Interviewer: What chemical problem does this site pose?

Designer: The target is the cyclophilin-type domain of peptidyl-prolyl cis-trans isomerase cyp15 from Rhizopus delemar. Its site mixes greasy side chains with charged and polar groups, so a binder must cover the former without leaving the latter short of partners. Computation, not measurement, supplies every structure here and every verdict on binding.

Interviewer: The target sequence is: LGTSAIIRTTSGDIHMRLFPDAAPKAVENFTTHAKNGYYDNLIFHRVIKGFMIQTGCPFGDGTGGESIWGDDFEDEFSREFRHDRPYTVSMANAGPNTNGSQFFITVAPTTWLDNKHSVFGRVTAGMDVVHSIESAKVDKTNKPLDDIKIINIDI

The starting minibinder, our first reference, is: ESERERRERAEREAEEFKRFLERALAASEDRQFREQMEFFMRLLDKDPELVDALQDVAKMDPELYDFIQREGKRN

The two are predicted to dock like this:
């Protein structure tokens, strides 16, 4: 499993460290999807200023996304890697053990998400790119008015 | 709706939602729930126009959803 990634976006590059010992399935899912091009050209479909930016939905509306195994997979909570600081990379879900492909990057501490969302990484460079995306003008569903896309993800 | 009217509506709705969050905060001793309510209130203080977004997030939280249902029934 890789320990770093670069999310190349139309707003610039976001560098991140991955935590395969703490969240092995989430990291394998993310890196395998990345290598296979699953995330290529997907948008940041949900952006909430002061909170987080979310992506990884192939339909661009938050309703989709499969794991590399075809089914949802279990949560991977860590005492070591928490939502205790900004630039935390974590899995989106629809409740317990419903991880698919969607993930988000926080811009504030969001400790109330601990033990509800699996942290699998942290941004190490490109925080200015994260904030550029965070600052996008959005519609009523929090989707950026002008698409911001993942070009690809280098593992 | 004009931009001014939209902003004024958001400010009213944000204030109403903050009062709701304050009641929810006072009603629960669960640490994570309290942290979530405090976080939402801080965001609304900085940007009242986030009210719709945060209400959508809140509807997806089972504990807050249960609180909303109880408050609706007290009517």
């Amino acid at each position: 499993l890789g320990t770093s990634a670069i999310i190349r976006t139309t707003s610039g590059d976001i560098h991140m460290r991955l935590f395969p010992d703490a969240a092995p399935k989430a990291v394998e899912n993310f890196t395998t999807h990345a290598k296979n091009g699953y995330y290529d050209n997907l948008i940041f479909h949900r952006v909430i200023k002061g909170f987080m930016i979310q992506t990884g939905c192939p339909f661009g509306d938050g309703t989709g996304g499969e794991s590399i195994w075809g089914d949802d997979f279990e949560d991977e909570f860590s005492r070591e890697f928490r939502h205790d600081r900004p630039y935390t990379v974590s899995m989106a879900n629809a409740g317990p053990n419903t991880n698919g492909s969607q993930f988000f990057i926080t811009v504030a501490p969001t400790t109330w998400l601990d033990n509800k969302h699996s942290v699998f990484g942290r941004v190490t460079a490109g925080m200015d790119v994260v904030h550029s995306i965070e600052s996008a003008k959005v519609d009523k569903t929090n989707k950026p008015l002008d698409d911001i896309k993942i070009i690809n993800i280098d593992i | 709706e004009s931009e001014r009217e939209r902003r004024e509506r958001a400010e009213r709705e944000a204030e109403e939602f903050k009062r709701f969050l304050e009641r929810a905060l006072a009603a629960s001793e669960d640490r994570q729930f309290r942290e979530q309510m405090e976080f939402f209130m801080r965001l609304l203080d900085k940007d009242p126009e986030l009210v719709d977004a945060l209400q959508d997030v809140a509807k997806m939280d089972p504990e807050l959803y249960d609180f909303i249902q109880r408050e609706g029934k007290r009517n």

The first step makes E35G, F40K and L43M in the binder. What do those positions do?

Designer: On helix 2, E35 hydrogen-bonds to target T111, F40 rests against target W112, and L43 covers target G50. The variant is predicted to bind far more weakly, with no reliable pose. Losing a hydrogen bond and an aromatic contact could both matter.

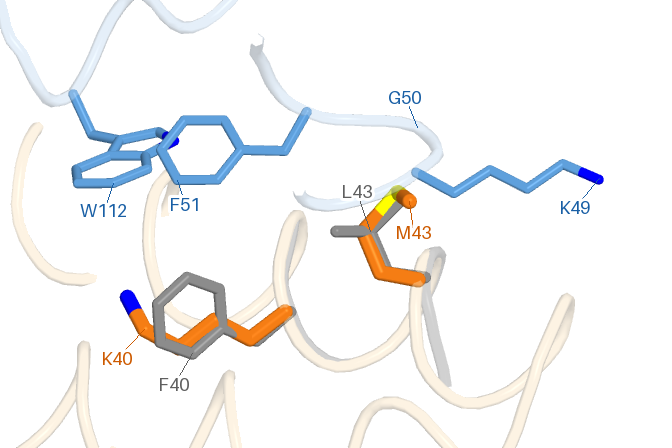
L43M and F40K are overlaid on the reference pose near target K49, G50, F51 and W112, with old side chains gray, new ones orange and target residues blue. Here and below, any dashes link polar atoms that lie close in one sampled model; some don't hold up in repeat predictions, and the text doesn't count them.

Interviewer: What about Q32E, A53E and N75P?

Designer: Q32, on helix 2, hydrogen-bonds to the backbone of target D114; A53, on helix 3, meets target I48; N75 has no lasting contact. This comes out far behind in the prediction, without a settled placement. A charge beside greasy I48 is one plausible cost.

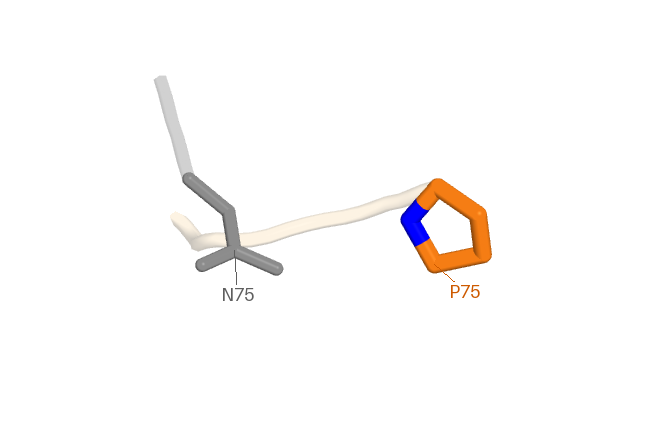
N75P is overlaid on the reference pose, with no target residue nearby.

Interviewer: And L43P, V57I and D61I?

Designer: L43 covers target G50, V57 on helix 3 meets target F51, and loop residue D61 grazes target K116. The variant is predicted to bind much more weakly and cannot be placed confidently. Proline may disrupt helix 2, though its effect is not isolated.

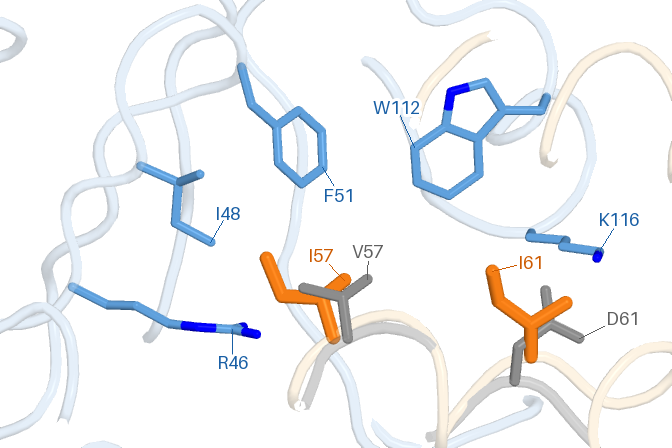
V57I and D61I are overlaid on the reference pose near target R46, F51 and K116.

Interviewer: What does Q32V do alone?

Designer: It removes the glutamine bonded to target D114's backbone, and comes out behind in the prediction. Valine lies against target W112, which apparently does not repay the lost hydrogen bond.

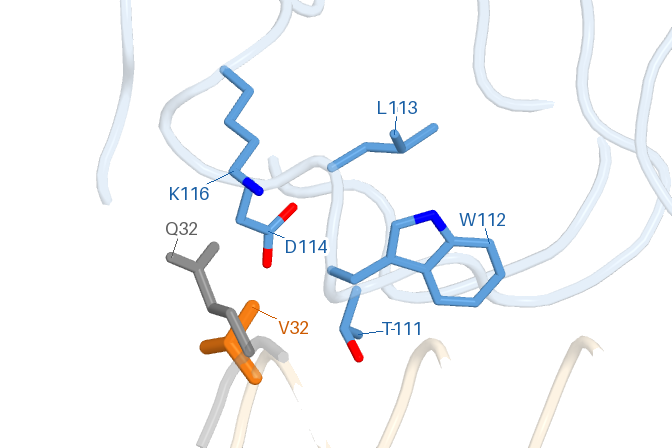
Q32V is shown with target W112, D114 and K116.

Interviewer: How about F39I with L43Y?

Designer: F39, on helix 2, nestles among target F51, A108, T110 and W112, while L43 covers target G50. The pair falls far behind in the prediction, with no dependable pose. Isoleucine may fill the ring's space poorly, or tyrosine may crowd the glycine.

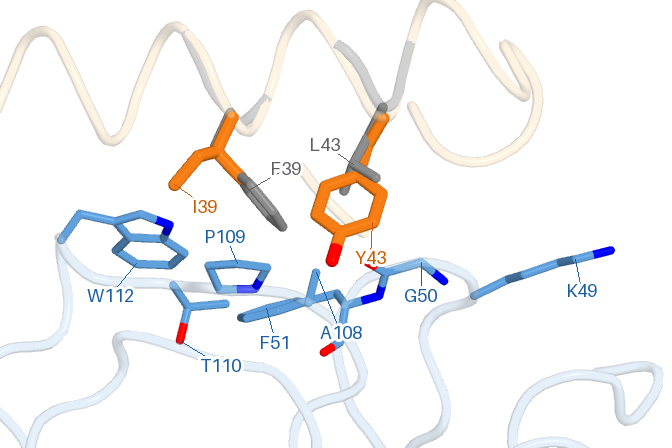
F39I and L43Y are overlaid on the reference pose near target G50, F51, A108 and W112.

Interviewer: And F39I with V57M?

Designer: Both original residues touch target F51. This variant is also predicted to bind far more weakly, and its placement is uncertain. The shared F39I is a natural suspect, but it has company both times.

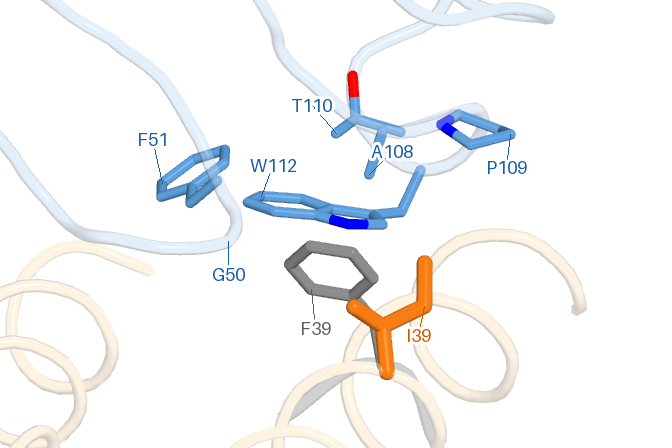
F39I is overlaid on the reference pose among target F51, A108, T110 and W112.

Interviewer: What happens with M60E, F67L and R74Q?

Designer: M60, on helix 3, only brushes target R46, while F67 and R74 have no regular target partner. The variant is predicted to bind more tightly and becomes the reference. E60 forms a salt bridge with R46, and the other two still make no steady contact. Pairing opposite charges is the likeliest explanation, although all three changed together.

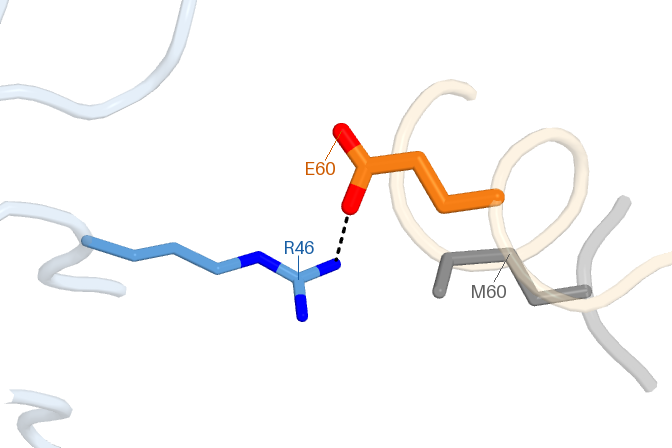
M60E is shown with target R46.

Interviewer: Next are Q32K, F39H and D47N.

Designer: Q32 now hydrogen-bonds to the backbones of target W112 and D114, F39 sits between target F51 and W112, and loop residue D47 has no stable contact. The set comes out far behind in the prediction, lacking a trustworthy pose. Histidine may be too polar for those aromatic neighbours.

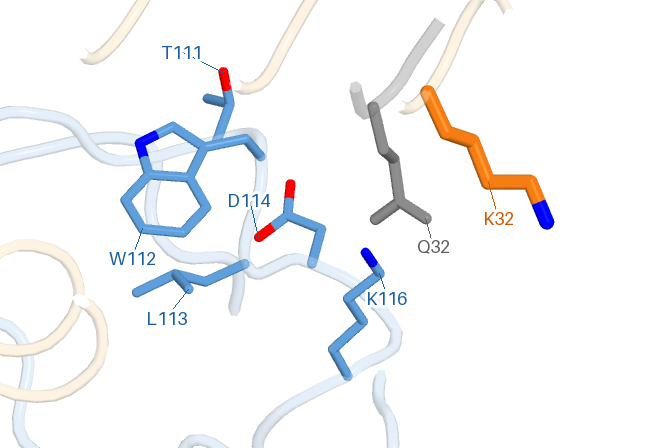
Q32K is overlaid on the reference pose near target W112, D114 and K116.

Interviewer: And Q32R by itself?

Designer: It replaces that same backbone-bonding glutamine, comes out ahead in the prediction, and is carried forward. Arginine lies against target W112 and K116. Its long side chain may add enough contact to offset the lysine's nearby positive charge.

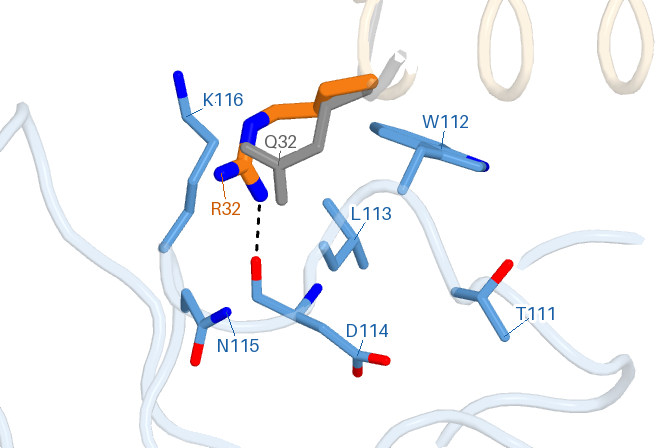
Q32R is shown with target W112, D114 and K116.

Interviewer: What about E35D, F39Y and L43D?

Designer: E35 bonds to target T111, F39 contacts target F51, A108 and W112, and L43 covers target G50. The variant is predicted to bind far more weakly, and no clear pose emerges. Burying an aspartate where leucine sat could be costly, but the causes are entangled.

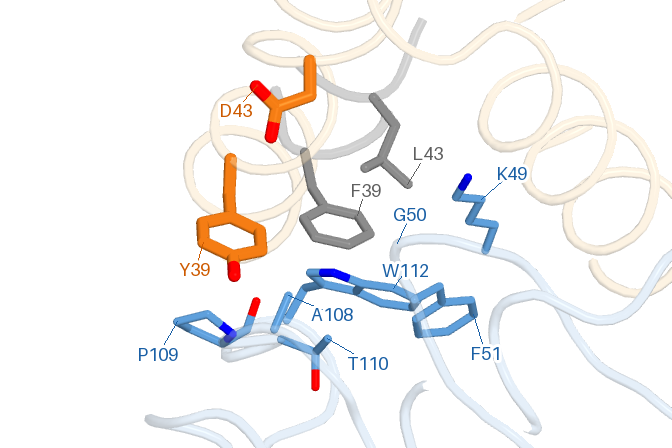
F39Y and L43D are overlaid on the reference pose near target G50, F51 and W112.

Interviewer: How do R7Q and F33A fare?

Designer: Neither R7 on helix 1 nor F33 on helix 2 steadily touches the target. The pair comes out ahead in the prediction and joins the reference. The replacements make no steady contact either, though binder R32 gains a hydrogen bond to target W112's backbone. Direct contacts at the mutated positions do not explain the gain.

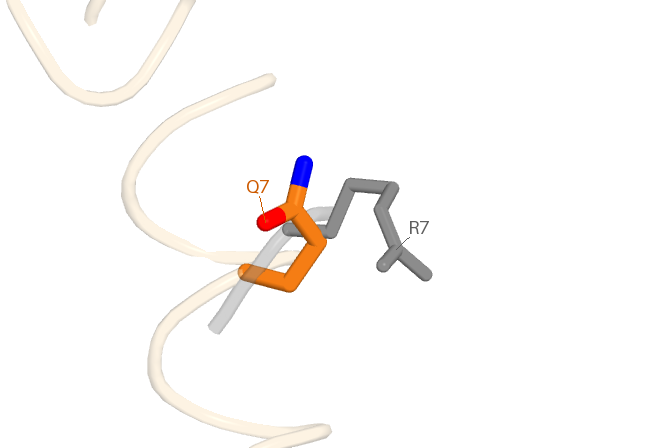
R7Q is shown, with no target residue close enough to draw.

Interviewer: What does E60Q do?

Designer: It neutralizes the glutamate paired with target R46, and the design is predicted to bind more weakly. Glutamine hardly contacts the arginine. Since the two side chains are similar in size, the charge appears to be what counts.

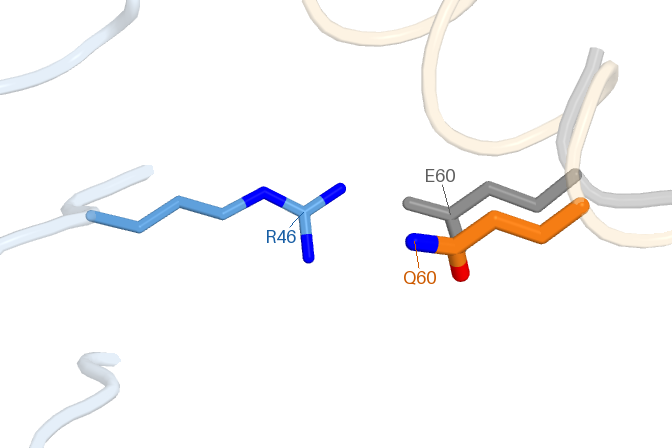
E60Q is shown with target R46.

Interviewer: And R32Q, E60M and E71Y together?

Designer: R32 bonds to the backbones of target W112 and D114 and leans on W112 and K116. E60 pairs with target R46, and E71, on helix 4, has no steady partner. This step lands far behind in the prediction. Q32 keeps the hydrogen bonds without the packing, M60 loses the salt bridge, and Y71 adds no lasting contact. Both losses probably contribute, given the single mutations at those positions.

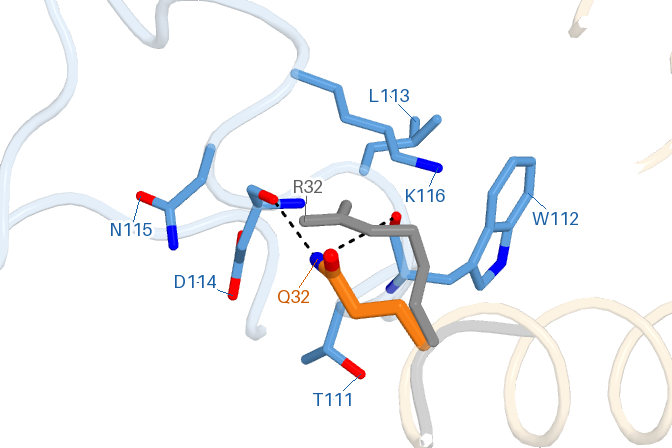
R32Q is shown with target W112, D114 and K116.

Interviewer: What about R32P with F39Y?

Designer: R32 holds those same contacts, and F39 touches target F51, A108, T110 and W112. The variant is predicted to bind more weakly. Proline retains only packing against W112. Tyrosine keeps A108 and W112 and hydrogen-bonds to target G50's backbone, but loses F51 and T110. The new bond seems insufficient to cover the combined losses.

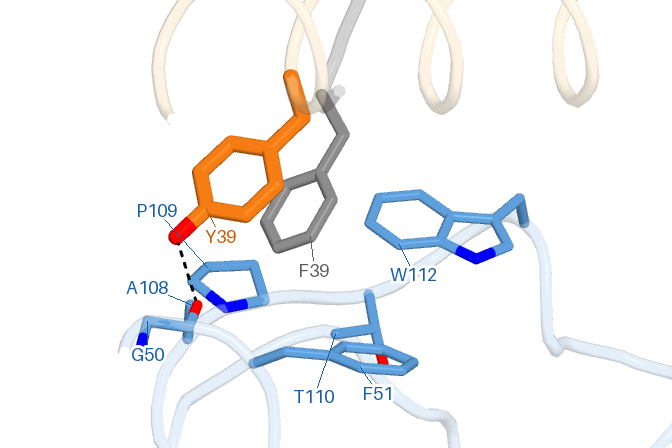
F39Y is shown with target G50, F51, A108 and W112.

Interviewer: And E35D with L54Y?

Designer: E35 bonds to target T111, while L54, on helix 3, skims target I48. The pair comes out behind in the prediction. Aspartate only grazes target T111 and W112, perhaps being too short for the bond. Y54 presses on I48 and bonds to the backbone of target K49, which also gains a salt bridge from binder D47 and contact from binder L50. However, binder F39, A53 and D61 lose their respective contacts with target A108, I48 and K116, suggesting a shift that costs more than it gains.

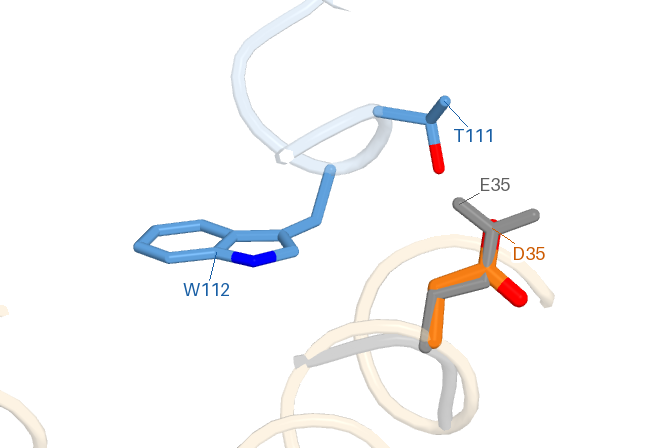
E35D is shown with target T111 and W112.

Interviewer: How about L50T and V57D?

Designer: On helix 3, L50 lightly touches target I48 and K49, and V57 rests on target F51. The variant is predicted to bind far more weakly, with no reliable placement. A carboxylate against that ring would probably shed water without finding a partner.

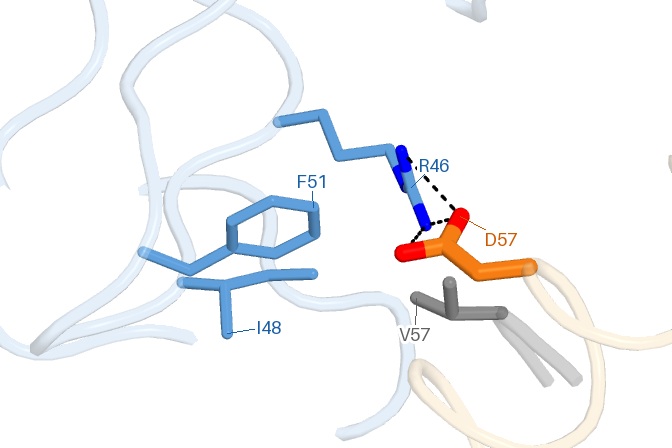
V57D is overlaid on the reference pose near target R46, I48 and F51.

Interviewer: Which design stands best overall?

Designer: The one carrying R7Q, Q32R, F33A, M60E, F67L and R74Q. It comes out far ahead of the start in the prediction, with a confidently modelled interface.

Its sequence is: ESERERQERAEREAEEFKRFLERALAASEDRRAREQMEFFMRLLDKDPELVDALQDVAKEDPELYDLIQREGKQN

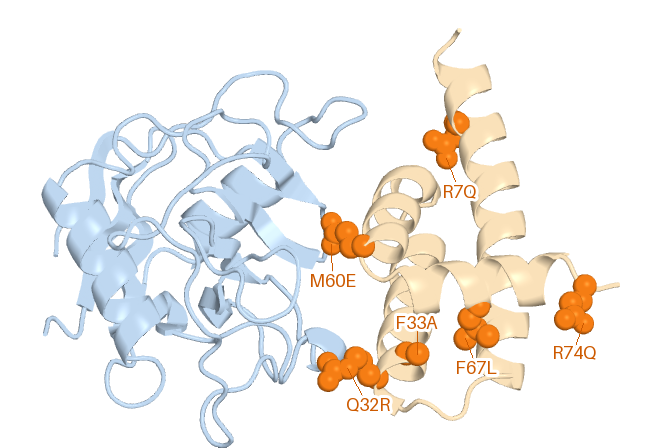
The final complex is shown with the target pale blue, the binder pale orange and side chains that differ from the start as orange spheres.

Interviewer: So what does this target want from a binder?

Designer: The predictions favor a nonpolar centre: binder F39 among target F51, A108, T110 and W112, with binder L43, A53 and V57 against target G50, I48 and F51 respectively. Those positions only changed alongside others, so their individual preferences are inferred.

Around that centre, they favor long polar side chains. Single mutations support arginine at binder position 32, along target W112 and K116, and glutamate at 60, opposite target R46. Binder E35 bonds to target T111, Q36 rests on target W112, and D61 forms a salt bridge with target K116.

The predictions argue against shortening residue 32 or neutralizing residue 60 and, less directly, against replacing F39, putting charges in the nonpolar centre, or introducing proline or glycine into helix 2.